# Antibody Fv variants against a HicB family antitoxin

The starting design is an antibody Fv that sits across a helix and the neighbouring strands of a type II toxin-antitoxin system HicB family antitoxin from Enterobacteriaceae. Every structure and outcome here is computed, plausible but untested by experiment.

Target: MKHLKYKGYLGTVEPDFENNILHGNLAFIRDLVTFEAETLADLEREFKTSVDLYLQSCVEDGKEPDAPFKGVFNVRLDPELGTGKRSH

Starting design: VH: QVQLVQSGAEVKKPGASVKVSCKASGYSFIAYSLNWMRQAPGQGLEWMGWIQVHKGKPTYADKFQGRVTFTLDTSISTAYMELSRLRSDDTAVYYCARPRGFMGYGTASDIWGQGTLVTVSS VL: DVVMTQSPLSLPVTLGQPASISCRSSQSLLDSDGNTFLHWYLQKPGQSPQLLIYEVSNRASGVPDRFSGSGSGTDFTLKISRVEAEDVGVYYCMQSSYTPSTFGQGTKLEIK

A model of the two together, with the target as the first chain:
């Protein structure tokens, strides 16, 4: 399984053939952060933007940003069985 | 406190346009998207589309394509919905709503505006 | 467009008794990444809709645990284990797996 990586966050990459779009979310955190784009290049930019805006929003709101769960990586080695795209 | 506050009720004649505002407060406006819905009197909810705030990129339901425009003024954390060529069956309460997730795909909305009644009558 | 069909459309219930609302989609809401974006809203009289359940079975913040959601594919259910007077209103299922997002017709819950 391959994730996008930026500033210590991991991003999933999933095609949606019905809507003709690519989408993903920040993996292994409790907060829901999603992003979407029509190309892989745009998706990588949206991922980085999503991390930057998430961190900025946390600062503005006085909220501690979630960090990825280290133990969760060992449990969730198979992403097709319930990726954390919209986990809460 | 996180909230969305909409502009007041409007009465319009057929053929006119209406512009509803939706002012966000208590959260990072650019970090979320917004949905627009409407509800005719005594009827169910209808999704009109959504806008990605950081891009200013709208997506419209096909039914409204060509008549609706979503715009933003991020300097005052405000979104706008303009519906043109109004008909009597556009009489509805119009809602803006914020999805649960940051930035992304418009999913379940957990914060709703109070609604704006638009009445279209001859 | 994905058509969402609710049943029943009118649901009179005795206080303290359970209630169940069905929602069926015209196509599977299970998307290619294994998620199902089926949500439930309650609109109390004179109010804006409020989120009850997101992504089939997750309760929104502040929603009592007497509300539960279940289902998969095309068939979904909202259950209220013990109806209270404050539960009166119209319940909507909504899908956001496919554009355009679509709502069911609504189920009006009333105390009889």
């Amino acid at each position: 399984m391959k994730h996008l990586k930026y500033k210590g966050y991991l991003g999933t990459v999933e095609p949606d053939f019905e809507n003709n779009i690519l989408h993903g979310n920040l993996a292994f955190i409790r907060d829901l952060v999603t992003f979407e784009a029509e190309t892989l290049a745009d998706l990588e930019r949206e991922f980085k933007t999503s991390v930057d805006l998430y961190l900025q929003s946390c600062v503005e709101d006085g909220k501690e940003p979630d960090a990825p769960f280290k133990g969760v990586f060992n449990v969730r080695l198979d992403p097709e069985l319930g990726t954390g795209k919209r986990s809460h | 406190q996180v909230q969305l506050v909409q502009s007041g009720a409007e009465v319009k004649k057929p053929g006119a346009s209406v512009k509803v505002s939706c002012k966000a407060s208590g959260y990072s406006f650019i970090a979320y998207s917004l949905n627009w819905m409407r509800q005719a009197p005594g009827q169910g909810l209808e999704w009109m589309g959504w806008i990605q705030v950081h891009k200013g990129k709208p997506t419209y339901a096909d039914k409204f394509q060509g008549r609706v425009t979503f715009t933003l003024d991020t300097s005052i954390s405000t979104a706008y919905m303009e519906l043109s060529r109004l008909r009597s069956d556009d009489t509805a309460v119009y809602y803006c709503a914020r999805p649960r997730g940051f930035m992304g795909y418009g999913t379940a909305s957990d914060i709703w505006g109070q609604g704006t009644l638009v009445t279209v009558s001859s | 467009d994905v058509v969402m069909t609710q049943s029943p459309l009118s649901l009179p219930v005795t206080l303290g008794q359970p209630a169940s609302i069905s929602c069926r989609s015209s196509q599977s809401l299970l998307d290619s990444d294994g998620n199902t974006f089926l949500h439930w809203y309650l609109q109390k009289p004179g109010q804006s809709p409020q989120l009850l359940i997101y992504e089939v079975s997750n309760r929104a913040s502040g929603v009592p645990d007497r509300f539960s959601g279940s289902g998969s594919g095309t068939d979904f259910t909202l259950k209220i284990s013990r109806v209270e007077a404050e539960d009166v209103g119209v319940y909507y299922c909504m899908q956001s797996s496919y554009t355009p997002s679509t709502f069911g017709q609504g189920t009006k819950l009333e105390i009889k």

Numbering is sequential along each chain. Binder residues are marked VH or VL, and unmarked residues belong to the target.

In CDR-H3, VH Phe102 pairs its backbone with Leu32 and Thr34, and VH Gly104 and VH Tyr105 also hydrogen-bond to Thr34. VH Ser28, VH His54 and VH Met103 lie along the helix, while VH Lys55 and VH Lys57 form salt bridges with Glu46 and Glu38. VL Asp33 meets Glu14 and His23, and VL Tyr98 rests against Glu18.

1. VH Lys55→Tyr, in CDR-H2, is predicted to weaken binding. The lysine lies against Glu46 and pairs with its charge, whereas the tyrosine candidate cannot be placed reliably. Losing a positive charge beside an acidic patch is a plausible cause. The starting design remains the running best.

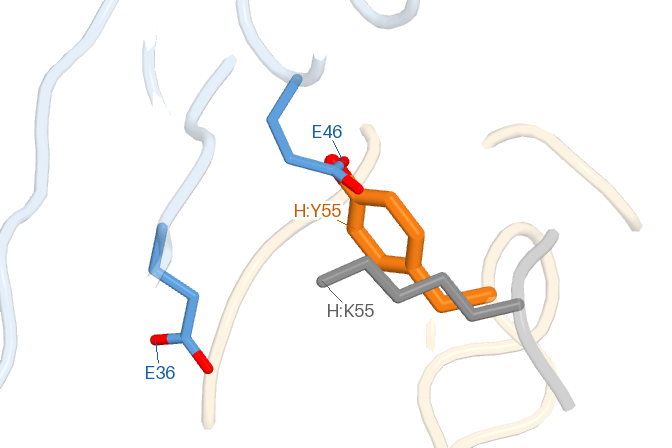
VH Lys55→Tyr laid onto the earlier pose near Glu36 and Glu46, with the old side chain gray, the new one orange and target residues blue. Throughout, dashed lines are the polar contacts of just the one model drawn; the text counts only contacts that most of the models share.

2. VL Asn35→Asp, in CDR-L1, leaves predicted binding about the same. The asparagine has no stable partner, and the aspartate only grazes Ser87. VH Lys55 gains a hydrogen bond to the Glu36 backbone without evident benefit, and the change is dropped.

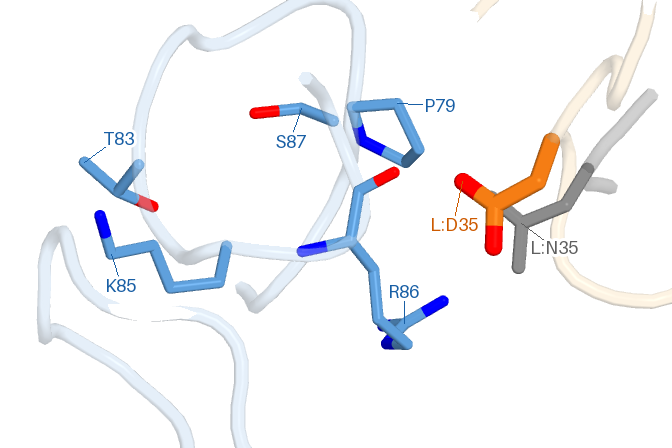
VL Asn35→Asp with Lys85, Arg86 and Ser87.

3. VH Gly101→Ser with VL Glu55→Asp is expected neither to help nor to hurt. In CDR-H3, serine makes fuller contact with Leu32, while the shorter CDR-L2 acid loses a faint touch on Arg86. VH Phe102 also leaves Ser57, and VH Tyr105 loses its bond to Thr34. Gains and losses may cancel; neither change is kept.

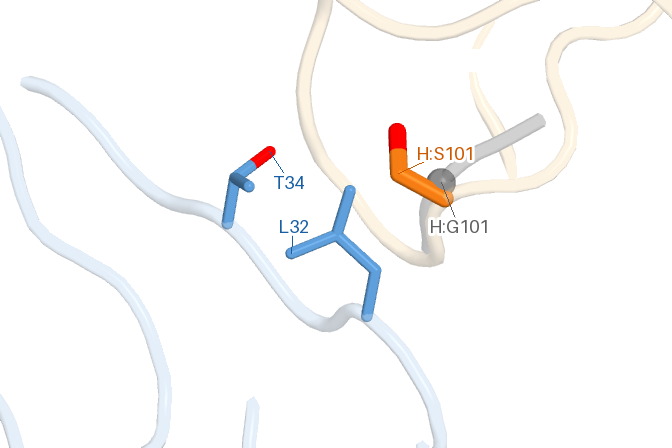
VH Gly101→Ser with Leu32 and Thr34.

4. VH Gly26→Leu, in CDR-H1, makes no appreciable difference to predicted binding. Glycine has no lasting contact, and leucine just reaches Asp61 on the helix, probably burying too little surface to matter. Glycine stays.

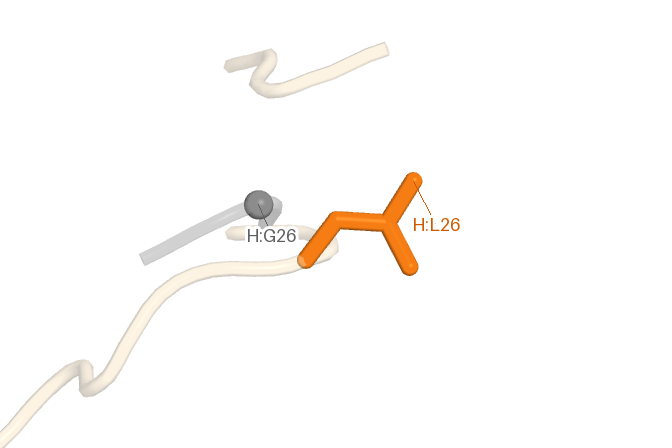
VH Gly26→Leu, with no target residue near enough to draw.

5. VH Tyr105→Asp is predicted to bind about as well as the running best. The backbone bond to Thr34 and packing against Glu36 give way to a hydrogen bond with Ser87. The pose shifts and VH Lys55 bonds to the Glu36 backbone, which may compensate. Tyrosine is retained.

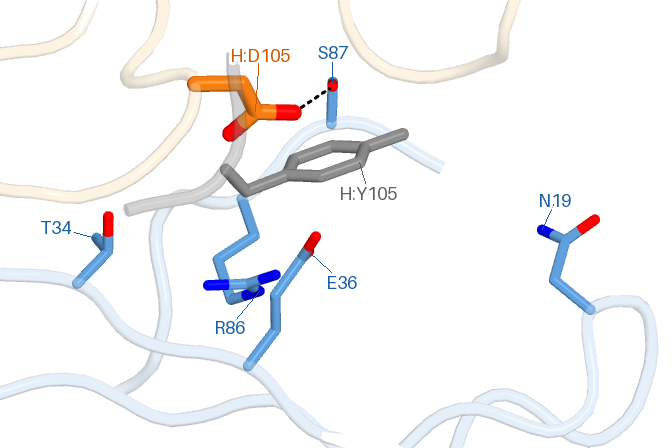
VH Tyr105→Asp with Thr34, Glu36 and Ser87.

6. VL Glu55→Asp, now alone, has a neutral predicted effect and is set aside. Shortening the side chain by one carbon removes its glancing contact with Arg86, which apparently contributes little despite the opposite charges.

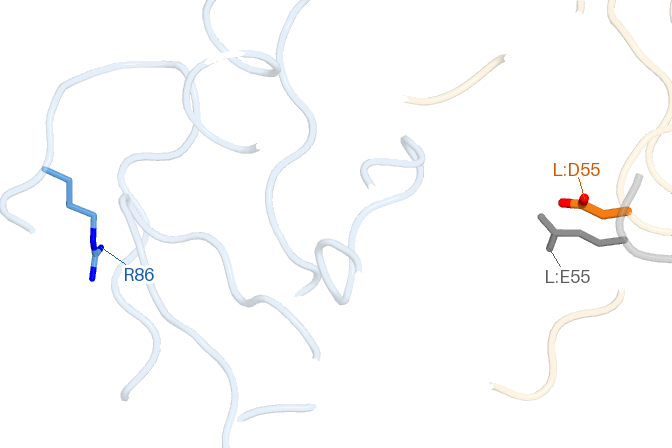
VL Glu55→Asp with Arg86.

7. With VL Ser32→Asp, in CDR-L1, expected binding is essentially unchanged. Serine only brushes Pro15 and Asp16, and aspartate holds no consistent contact. The bond from VH Lys55 to the Glu36 backbone appears again without an advantage, and serine stays.

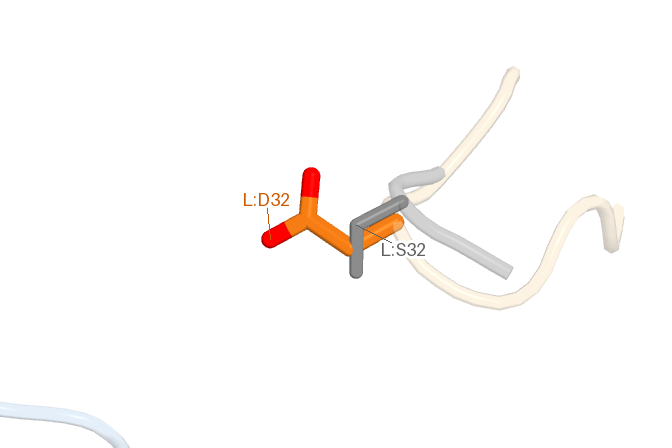
VL Ser32→Asp, with the old binder laid onto the new pose and no target residue close enough to show.

8. VH Gly104→Pro with VL Phe37→Leu is predicted neither to strengthen nor to weaken binding. Proline, which has no backbone NH, loses glycine's bond to Thr34 and merely skims Leu32. Neither residue at VL 37 engages the target steadily. In a shifted pose, VH Ser28 trades packing on Ser57 for new bonds to Gln56 and Glu60, and VH Tyr32 meets Ser57. These gains may offset the loss of the VH Lys55 salt bridge and the bond from VH Phe102 to Leu32. The pair is not kept.

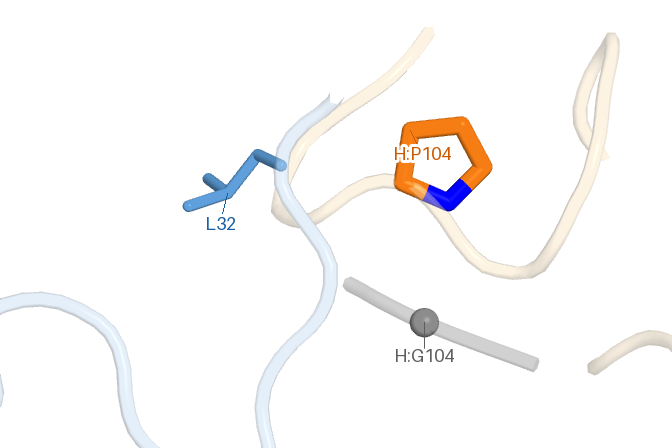
VH Gly104→Pro near Leu32, with the old binder laid onto the new pose.

9. VL Asp33→Asn, in CDR-L1, is predicted to strengthen binding. Aspartate lies against Glu14 and hydrogen-bonds to His23, while asparagine only lightly touches these two and Asn25. The contacts alone do not explain the gain, but a neutral amide may relieve repulsion from Glu14. This candidate becomes the running best.

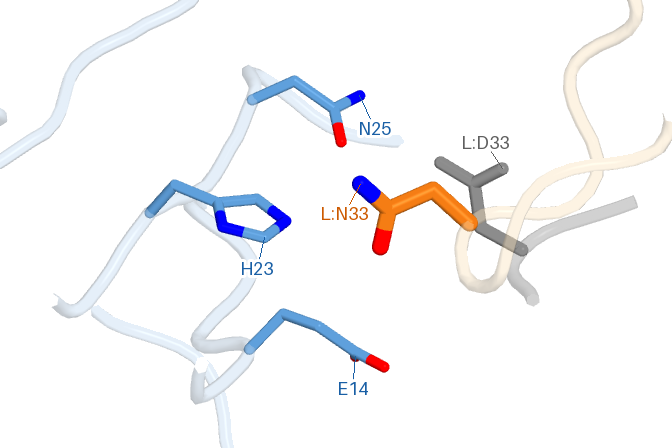
VL Asp33→Asn near Glu14, His23 and Asn25, with the old binder laid onto the new pose.

10. VL Phe37→Tyr is expected to leave binding much as it is. In the running best, the phenylalanine rests on Leu32, a contact that tyrosine gives up. The pose moves, VL Ser32 hydrogen-bonds to Glu18, and VH Tyr105 settles against Glu36. The exchange appears even, and phenylalanine stays.

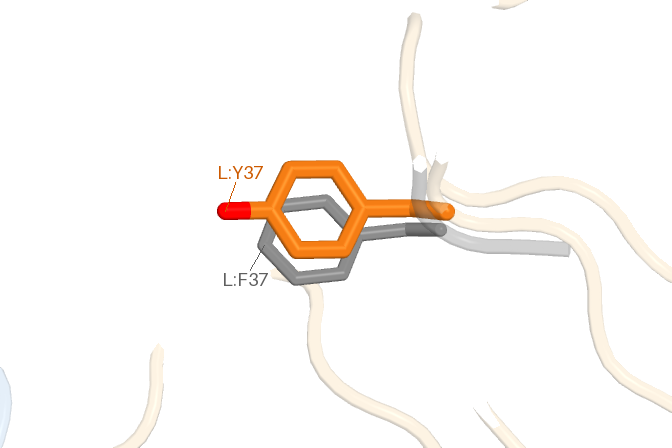
VL Phe37→Tyr, with the old binder laid onto the new pose and no target residue within drawing range.

11. VH Ala31→Val, in CDR-H1, brings no clear shift in predicted binding. Valine packs against Leu53 and Ser57, which alanine scarcely reaches, but VH Ser28 and VH Phe102 both lose Ser57. Packing seems to be merely redistributed, and the change is dropped.

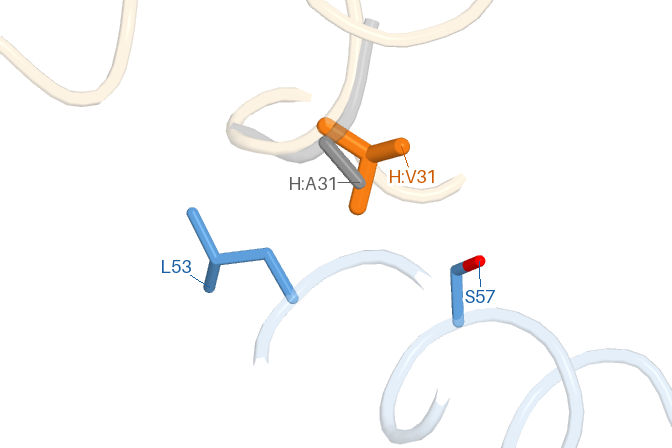
VH Ala31→Val with Leu53 and Ser57.

12. VH Phe102→Val is predicted to strengthen binding greatly. Valine keeps the backbone pairing with Leu32 and Thr34 and the packing against Val33 and Tyr54, and touches Leu53 in place of Ser57. The pose shifts and more of CDR-H3 engages: VH Arg100 meets Leu32, VH Met103 meets Phe35, and VH Tyr105 bonds to Asp16, although VL Phe37 leaves Leu32. A compact, β-branched side chain probably suits the strand-like backbone and lets the loop seat better than a bulky ring does. This is the new running best.

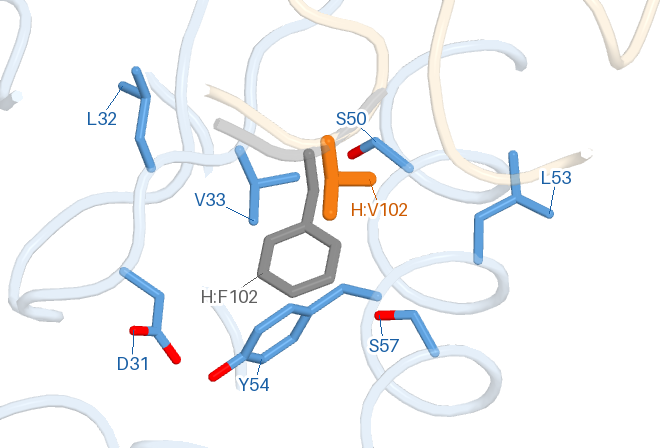
VH Phe102→Val with Leu32, Val33, Leu53, Tyr54 and Ser57.

13. VH Gln52→Glu, in CDR-H2, is expected to hurt. Glutamine hydrogen-bonds to Glu36, whereas glutamate finds no stable partner, and VH Tyr105 comes away from Ile21 and His23. Replacing a hydrogen-bond donor with a negative charge likely turns attraction to Glu36 into repulsion. Glutamine stays.

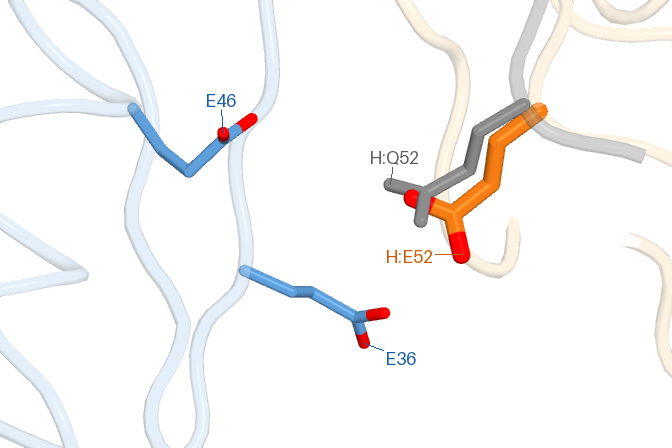
VH Gln52→Glu with Glu36 and Glu46.

14. VH Tyr105→Pro weakens predicted binding. Tyrosine now bonds to Asp16, lies against Ile21, His23 and Glu36, and makes a backbone bond to Thr34. Proline only grazes Thr34 and Glu36, and the bonds from VH Gln52 to Glu36 and VL Asn33 to Glu14 disappear. Since aspartate is tolerated in candidate 5, the cost may reflect tyrosine's larger role in this pose, proline's constrained backbone, or both. Tyrosine is kept.

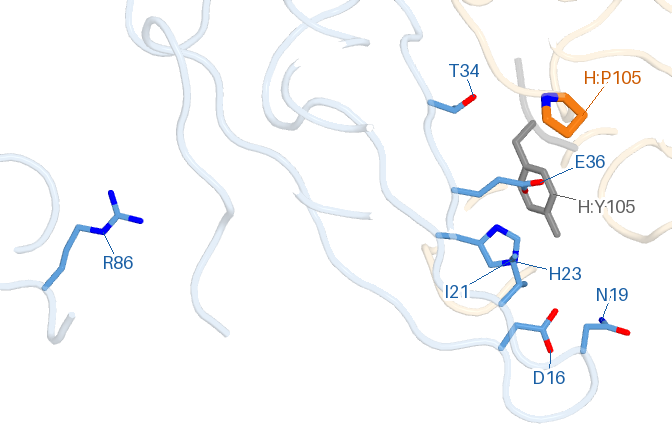
VH Tyr105→Pro with Asp16, Ile21, His23, Thr34 and Glu36.

15. VH Ser28→Thr with VH Val102→Ile is expected to help. Threonine keeps serine's contact with Ser57 and bond to Glu60, and adds packing against Gln56 and Glu60. Isoleucine preserves the backbone pairing and the contacts with Val33 and Tyr54, and adds a backbone bond to Thr34, though both this position and VH Ala31 lose Leu53. Either added carbon might improve the fit, and their effects cannot be separated. Both changes enter the running best.

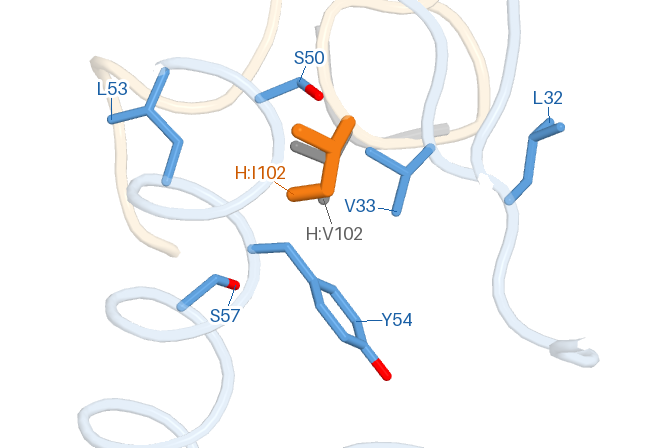
VH Val102→Ile with Leu32, Val33, Leu53 and Tyr54.

16. VH Ile102→Leu is predicted to weaken binding. Leucine retains the backbone pairing and still meets Val33 and Tyr54, but loses the extra bond to Thr34. VH Thr28 also parts from Gln56, VH Gln52 from Glu36 and VH Arg100 from Leu32, and a regained salt bridge from VH Lys55 to Glu46 does not compensate. The two side chains are isomers, so the position of the branch probably matters. Isoleucine stays.

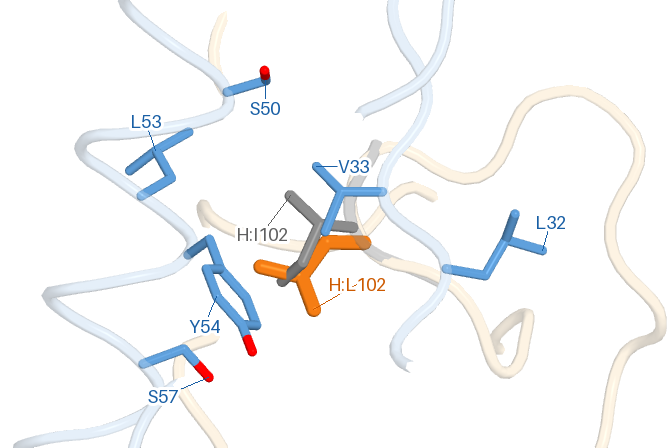
VH Ile102→Leu with Leu32, Val33, Leu53 and Tyr54.

Candidate 15 is the best overall and is predicted to bind far more strongly than the start. It carries VH Ser28→Thr, VH Phe102→Ile and VL Asp33→Asn.

Final design: VH: QVQLVQSGAEVKKPGASVKVSCKASGYTFIAYSLNWMRQAPGQGLEWMGWIQVHKGKPTYADKFQGRVTFTLDTSISTAYMELSRLRSDDTAVYYCARPRGIMGYGTASDIWGQGTLVTVSS VL: DVVMTQSPLSLPVTLGQPASISCRSSQSLLDSNGNTFLHWYLQKPGQSPQLLIYEVSNRASGVPDRFSGSGSGTDFTLKISRVEAEDVGVYYCMQSSYTPSTFGQGTKLEIK

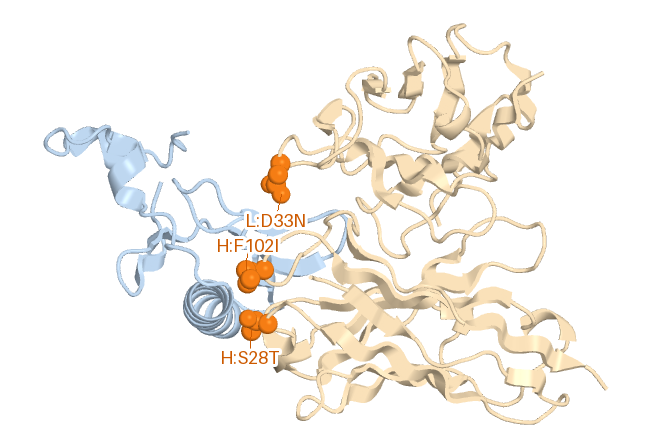
The whole final complex, with the target pale blue, the binder pale orange and side chains that differ from the start as orange spheres.

The predictions favor a binder whose CDR-H3 pairs its backbone with Leu32 and Thr34 and places a β-branched hydrophobic side chain, valine or isoleucine, at VH 102 against Val33 and Tyr54. In the final pose, VH Met103 bridges strand and helix, and VH Tyr105 supplies both a ring for Ile21 and His23 and a hydrogen bond for Asp16. Along the helix, VH His54 meets Glu46 and a small hydroxyl side chain at VH 28 meets Glu60, with threonine favored in combination with VH Ile102.

Opposite the target's acids, the predictions favor neutral amides or positive charge: VL Asn33 by Glu14, VH Gln52 by Glu36 and VH Lys55 by Glu46. They argue against acids at VL 33 and VH 52, tyrosine at VH 55, phenylalanine or leucine at VH 102, and proline at VH 105. Changes that only brush the edge of the site are expected to do little.